# Nanobody design against a coil containing protein

The target is a coil containing protein from unclassified Caudoviricetes.

Target sequence: MSKDYKITTNIPHFNLTRFSGGISKGVCLNITKYVSYYESHGLRLTYKEVLQLKESMINFLRNNKGSEEACYQLEKGFTLETKHVKTLITDLHIYLNDPIHK

Starting nanobody, numbered sequentially along the chain: QVKLQQSGGGLVQPGGSLRLSCAASESIGSGDTMGWYRQAPGNQRELVATIARDGSTNYADSVKGRFTISRDNAKNTVYLQMNNLEPGDTAVYYCNLQKWRSPRWYYQYWGQGTQVTVSS

Structure prediction before any mutation:
Amino acid sequence: MSKDYKITTNIPHFNLTRFSGGISKGVCLNITKYVSYYESHGLRLTYKEVLQLKESMINFLRNNKGSEEACYQLEKGFTLETKHVKTLITDLHIYLNDPIHK
Amino acid sequence: QVKLQQSGGGLVQPGGSLRLSCAASESIGSGDTMGWYRQAPGNQRELVATIARDGSTNYADSVKGRFTISRDNAKNTVYLQMNNLEPGDTAVYYCNLQKWRSPRWYYQYWGQGTQVTVSS
Repeated sequence: MSKDYKITTNIPHFNLTRFSGGISKGVCLNITKYVSYYESHGLRLTYKEVLQLKESMINFLRNNKGSEEACYQLEKGFTLETKHVKTLITDLHIYLNDPIHK
Repeated sequence: QVKLQQSGGGLVQPGGSLRLSCAASESIGSGDTMGWYRQAPGNQRELVATIARDGSTNYADSVKGRFTISRDNAKNTVYLQMNNLEPGDTAVYYCNLQKWRSPRWYYQYWGQGTQVTVSS
């Protein structure tokens, strides 16, 4: 697996891609948010870091009792609305169960 | 805020050559990477080539042996020499800069895009 592949997501302005190589020698997930046409912010996550992120987001939903007004912070200046946290959890679950990780 | 200014591109016959340029408004730091992506209508934006500050390069399989990425350190400019162009190379080409803030957190900047059309 030597190429980046986009993973479909319904989160506005977000792009999820997977690839192998680079800083991590295994398969990694890029989570990218477009700030403008010319600028985006991104996280590049190992499998273990994706697991940790999914768990953190589930805990966020639990601690906020499903409030749609709360926002989850992926990184400094890189946030998600609660409805999109729910969506991303689903996207990450699919990613984590992809046979490519075997 | 980094700005990327692209130049080059255009219409060329199959088998022809083009050279793209991209000048960054800031110098490339250690670990930062510049590169080229392309997007044809109806397709996702795909990686073409990257070059690190130290000159290390990486190419998509579809362009190896035909495209060469290079840089001019004095001008903070990256180039893409595209030889033996095929109709499948037709796309808008985008310059890209990735600047890393931590082992996993990065900012990404894009040029305005330039059209490359390979047609007789």

All structures and binding outcomes here are computed predictions; none has been measured.

1. What do R104W and Y109L do in the binder's CDR3 loop, where Arg104 touches target Leu43 and Leu45 and pairs backbones with target Arg44, and Tyr109 touches target Glu39? Prediction: The design ranks far worse, so the starting nanobody remains the template, the best design so far. No reliable binding arrangement emerges to show which change is responsible.

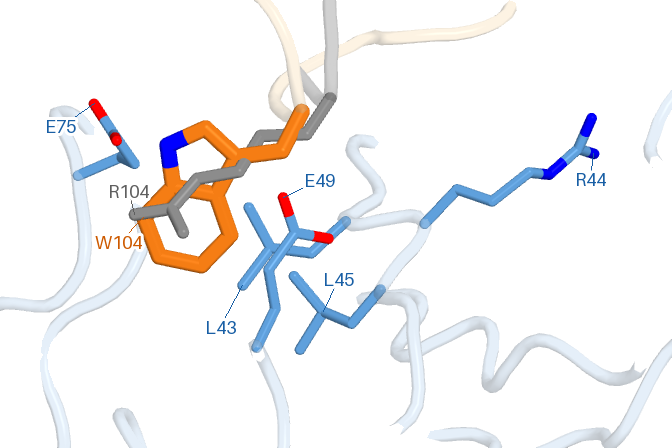
R104W near target Leu43, Arg44 and Leu45, with the old side chain gray, the new one orange and target residues blue. These views use one predicted model apiece and draw its polar contacts as dashes; a bond that most other predictions lack is treated as absent in the text.

2. What about R104P with Y106V, given that binder Tyr106 hydrogen-bonds to target Thr32 and lies against target Gly42 and Leu43? Prediction: The effect is strongly negative, and the binder cannot be placed with confidence. Proline lacks a backbone NH and may disrupt pairing with target Arg44, but valine also removes a ring.

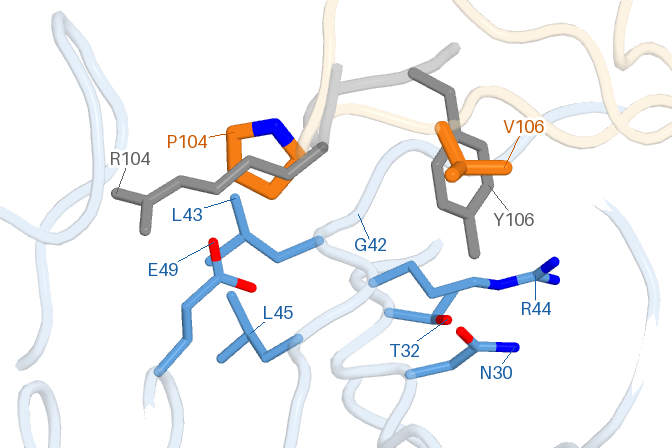
R104P and Y106V near target Thr32, Gly42 and Arg44.

3. How do Y106F and Y109N fare, replacing the tyrosines that meet target Thr32 and Glu39? Prediction: They rank worse. Binder Phe106 contacts target Asn30, Thr32 and Gly42 through Arg44 but cannot hydrogen-bond to Thr32, while Asn109 only grazes target Tyr38 and Glu39. Either loss could matter.

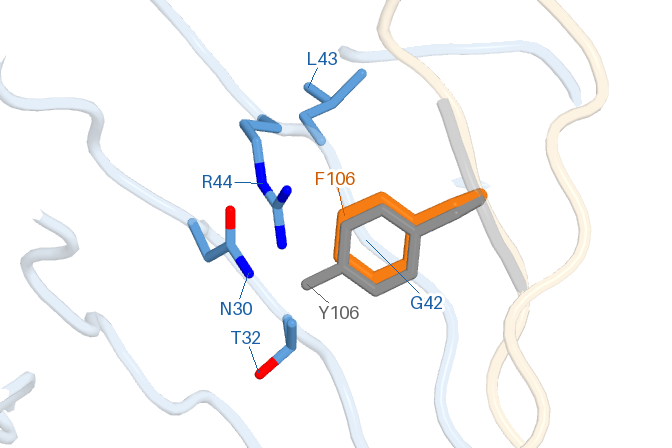
Y106F beside target Asn30, Thr32 and Gly42.

4. What follows from P103I, at a CDR3 position with no lasting target contact, and Y106A, which removes the ring lying against target Gly42 and Leu43? Prediction: The pair ranks far worse and yields no dependable complex. Losing the ring is a plausible cause, though replacing proline could also loosen the loop.

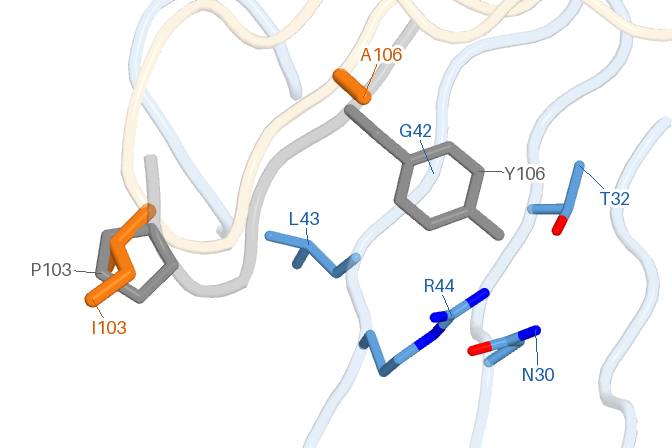
Y106A and P103I with target Thr32, Gly42 and Leu43.

5. Binder Tyr107 rests against target His41, and Tyr109 against target Glu39; what happens with Y107R and Y109F? Prediction: The ranking is about the same, and the template stays. Both contacts survive, and Arg107 adds a salt bridge to target Glu39, whose benefit may be offset by the cost of shedding water from the charges.

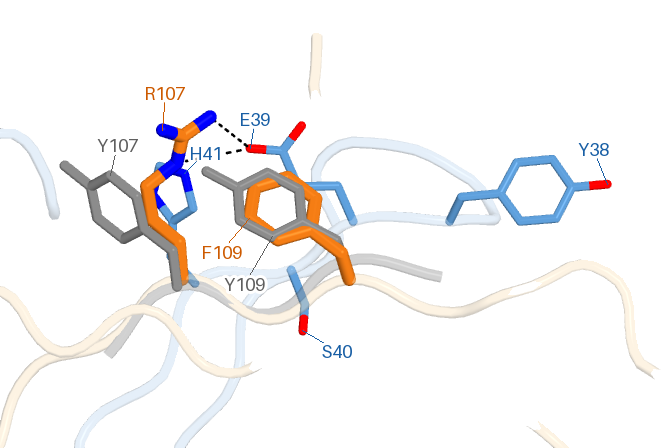
Y107R and Y109F beside target Glu39 and His41.

6. What if R104F and Y106F put phenylalanines at the positions touching target Leu45 and Thr32? Prediction: The effect is negative. Both keep their backbone bonds and lie along the target strand, so the cost may come from losing the arginine's charge or the tyrosine's hydrogen bond to target Thr32.

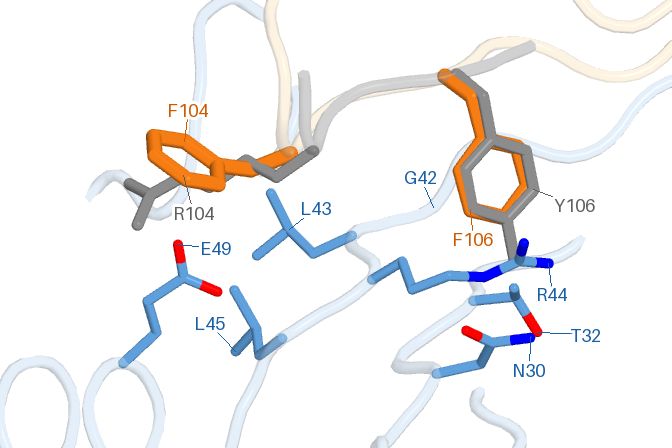
Y106F and R104F near target Thr32, Leu43 and Leu45.

7. Binder Trp105 touches target His41, Gly42, Leu43, Glu75 and Phe78; how does W105K fare alongside Y107N, next to target His41? Prediction: The effect is roughly neutral, and neither change is kept. Lys105 retains target Leu43 and hydrogen-bonds to the backbone of target Lys76, while Asn107 still meets His41. A new salt bridge from binder Arg104 to target Glu75 may help compensate for the lost packing.

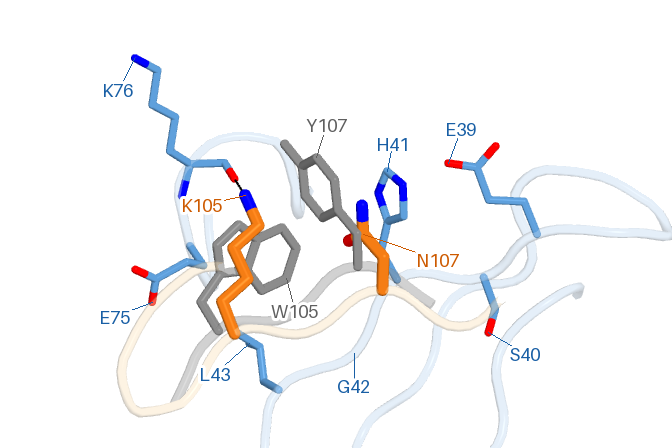
W105K and Y107N near target His41, Leu43 and Lys76.

8. What comes of Y107I and Y109I, replacing the rings against target His41 and Glu39 with branched hydrocarbons? Prediction: The design ranks about level with the template, which stays. Both isoleucines touch target Glu39, Ile107 keeps His41, and binder Arg104 again pairs with target Glu75. Neither position seems to require a ring.

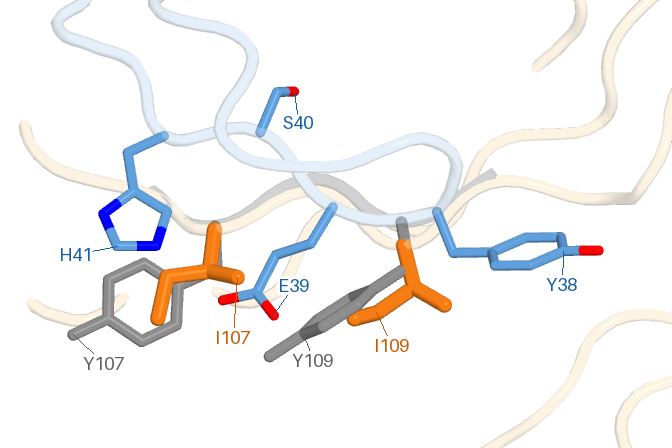
Y107I and Y109I beside target Glu39 and His41.

9. How does T50P, at a CDR2 position without steady target contact, combine with W105F, which shrinks the ring against target Leu43 and Phe78? Prediction: The design ranks better and becomes the template. Pro50 now meets target Gly22 and Ile23, while Phe105 keeps all the tryptophan's partners. The added contact with this target loop may explain the gain, although the changes are not separated here.

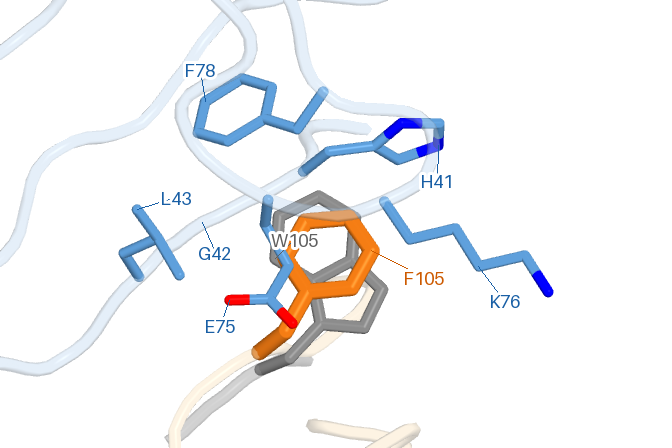
W105F among target His41, Leu43, Glu75 and Phe78.

10. What happens when F105P replaces that ring against target Leu43 and Phe78, and Y107L replaces the one against target His41? Prediction: The effect is strongly negative, with no trustworthy placement of the binder. Proline may distort the stretch of CDR3 that runs along the target strand.

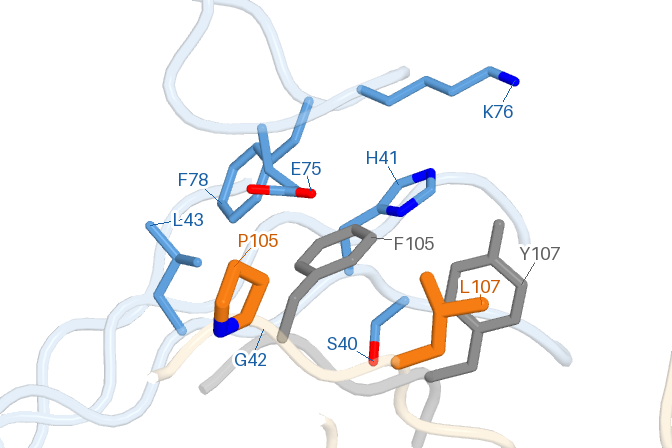
F105P and Y107L near target His41, Leu43 and Phe78.

11. And if Y107L, beside target His41, comes with Y109S, beside target Glu39? Prediction: This ranks worse. Leu107 keeps its contact, but Ser109 scarcely reaches target Tyr38 and Glu39, and binder Phe105 loses target Gly42. Those losses may outweigh a new contact between binder Asp61 and target Met1.

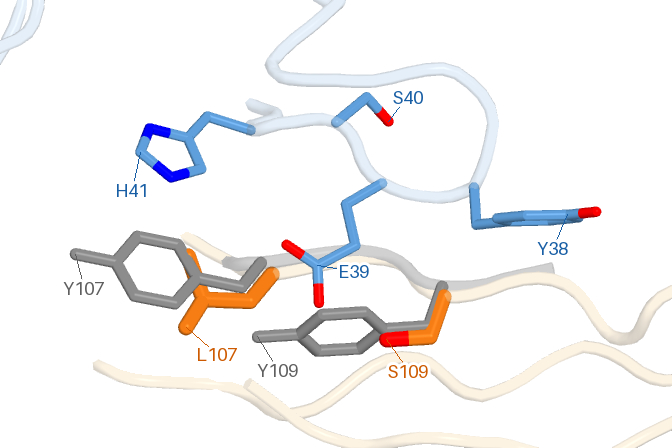
Y107L and Y109S near target Tyr38, Glu39 and His41.

12. In CDR2, Ser56 only brushes target Ile23 and Tyr59 has no steady partner; what do S56Q and Y59F do? Prediction: The ranking hardly moves, and the template stays. Gln56 and Phe59 are no more engaged than their predecessors, which probably explains it.

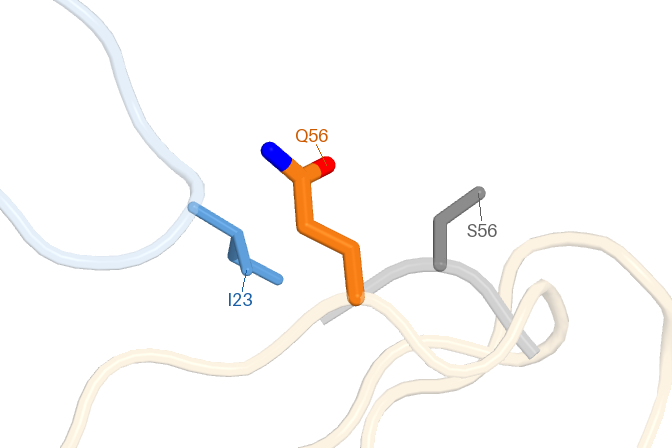
S56Q near target Ile23.

13. In the current template, Tyr106 touches target Gly42 and Leu43 without bonding to Thr32, and Tyr107 touches target His41; how do Y106F and Y107I fare? Prediction: The effect is positive, and both are carried forward. Phe106 adds contacts with target Thr32 and Arg44, Ile107 adds target Glu39, and binder Gln98 hydrogen-bonds to target Arg44. Unlike in rounds 3 and 6, there is no hydroxyl bond to give up, which may explain why phenylalanine now fits.

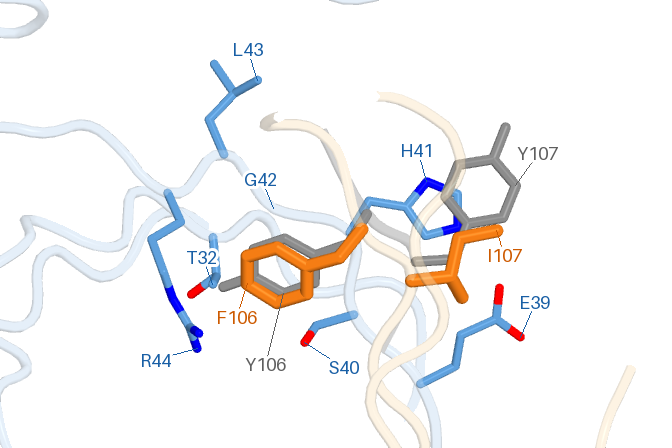
Y106F and Y107I near target Thr32, Glu39, His41 and Arg44.

14. What results from T57F, at a CDR2 residue skimming target Ile23, with F106G, which removes the ring against target Thr32 and Gly42 through Arg44? Prediction: The design ranks worse. Gly106 keeps only its backbone bond to target Gly42, and Phe57 finds no steady partner. Binder Trp110 gains contacts, but Leu47 and Pro50 lose target Phe19 and Ile23, so reduced packing is a likely cause.

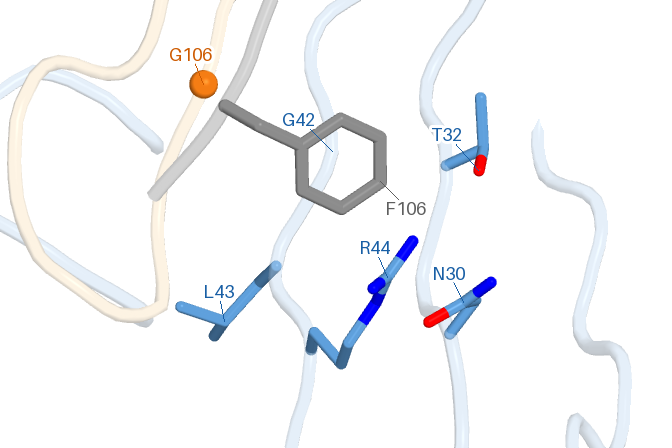
F106G beside target Thr32, Gly42, Leu43 and Arg44.

15. What if hydroxyls are introduced by F105Y, against target Leu43 and Phe78, and I107T, against target Glu39 and His41? Prediction: The effect is negative. Tyr105 hydrogen-bonds to target His41 but loses Gly42, Thr107 keeps its partners, and binder Leu47 loses target Phe19. The new bond apparently fails to make up for poorer nonpolar contact.

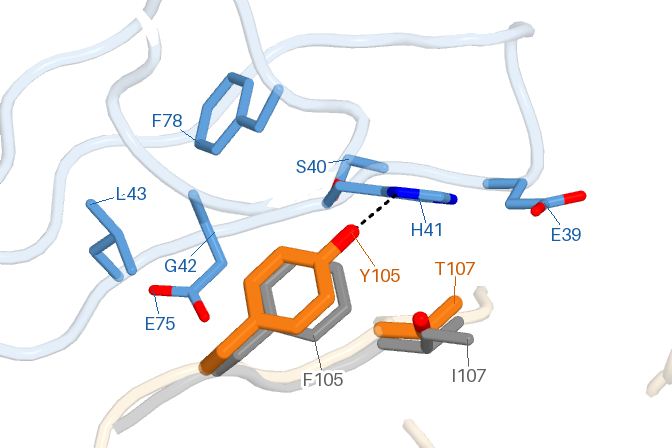
F105Y and I107T near target Glu39, His41 and Phe78.

16. How does I107T, again beside target Glu39 and His41, fare with A52T, at a CDR2 residue just reaching target Ile23? Prediction: The pair ranks worse. Thr107 keeps both partners, Thr52 has no lasting contact, binder Gln44 loses its hydrogen bond to target Lys6, and Leu47 loses target Phe19. Threonine's smaller nonpolar surface at 107 may contribute, but the local contacts explain little.

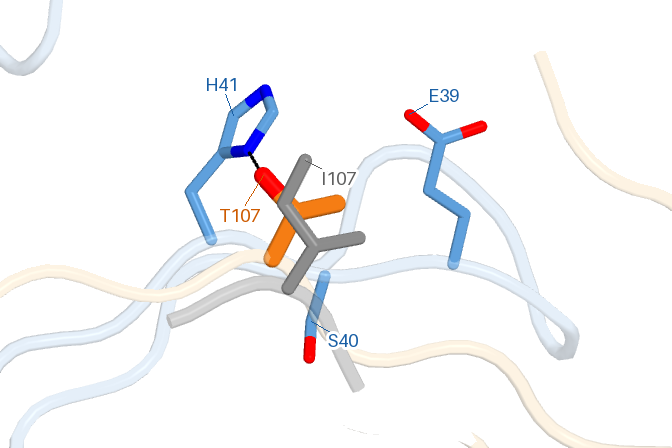
I107T beside target Glu39, Ser40 and His41.

17. Binder Arg104 now touches target Leu45 and forms a salt bridge with target Glu75, while Tyr109 meets target Glu39; what do R104Y and Y109V bring? Prediction: Their effect is negative. Tyr104 keeps the backbone bond to target Arg44 but trades its other partners for target Glu49, and Val109 makes only glancing contact. These losses probably add to those of binder Gln44 and Leu47, which part from target Lys6 and Phe19.

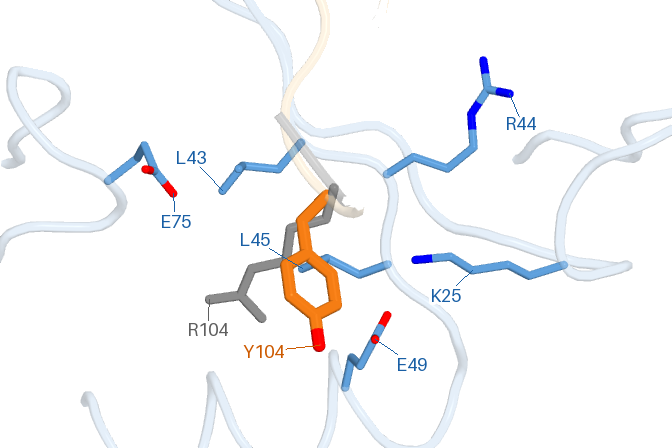
R104Y near target Arg44, Leu45, Glu49 and Glu75.

18. What happens with Q98E, where CDR3 hydrogen-bonds to target Arg44, and Y109D, where it rests against target Glu39? Prediction: The design ranks better and becomes the template. Glu98 forms a salt bridge with target Arg44, while Asp109 sits near the like charge of target Glu39. Binder Gln1, Arg45 and Asn58 gain contacts with target Tyr38, Tyr34 and Gly22, respectively, though binder Gln44 and Gln108 each lose a hydrogen bond. The salt bridge and added contacts plausibly outweigh the repulsion.

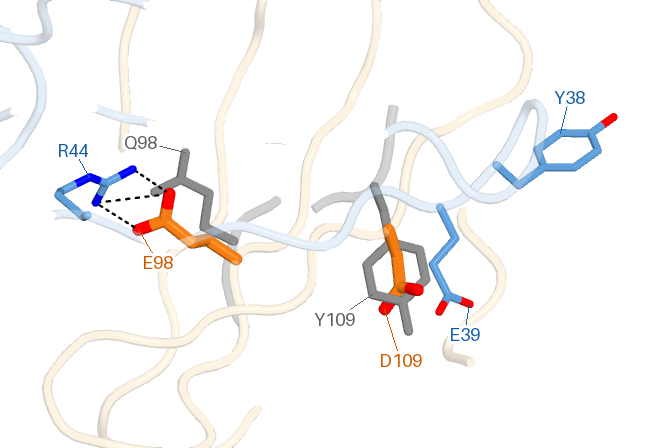
Y109D and Q98E near target Tyr38, Glu39 and Arg44.

19. What about P50T, restoring threonine where proline meets target Gly22 and Ile23, with I107T, beside target Glu39 and His41? Prediction: This ranks worse, and the template stays. Thr50 has no steady hold on the target loop and Thr107 keeps only His41, so both changes may cost packing.

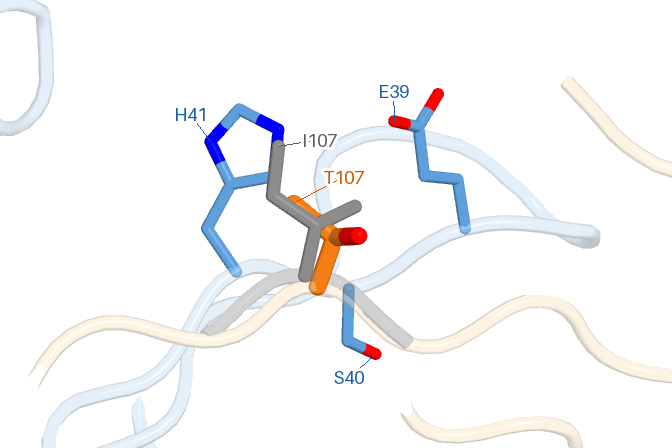
I107T near target Glu39 and His41.

The best design is the template from round 18, which carries T50P, Q98E, W105F, Y106F, Y107I and Y109D. It ranks far better than the start, and its interface is predicted with confidence.

Final sequence: QVKLQQSGGGLVQPGGSLRLSCAASESIGSGDTMGWYRQAPGNQRELVAPIARDGSTNYADSVKGRFTISRDNAKNTVYLQMNNLEPGDTAVYYCNLEKWRSPRFFIQDWGQGTQVTVSS

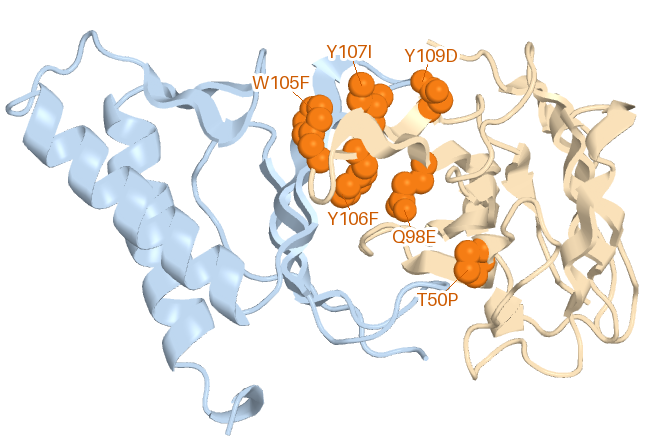
The final complex, with the target pale blue, the binder pale orange and side chains that differ from the start as orange spheres.

The predictions favor a binder whose backbone at 104, 106, 108 and 110 pairs with target Arg44, Gly42, Ser40 and Tyr38. Along that stretch they favor arginine at 104, phenylalanine at 105 against target Leu43 and Phe78, an aromatic ring at 106 beside target Thr32, and isoleucine at 107 across target Glu39 and His41, although 105 and 107 tolerate some polar residues. They also favor an acid at 98 facing target Arg44 and proline at 50 against target Gly22 and Ile23. Because changes came in pairs, these individual preferences are inferences, and binder Asp109 may merely be tolerated. The predictions argue against proline at 104 or 105, aromatics at 104, small residues at 106 and threonine at 107.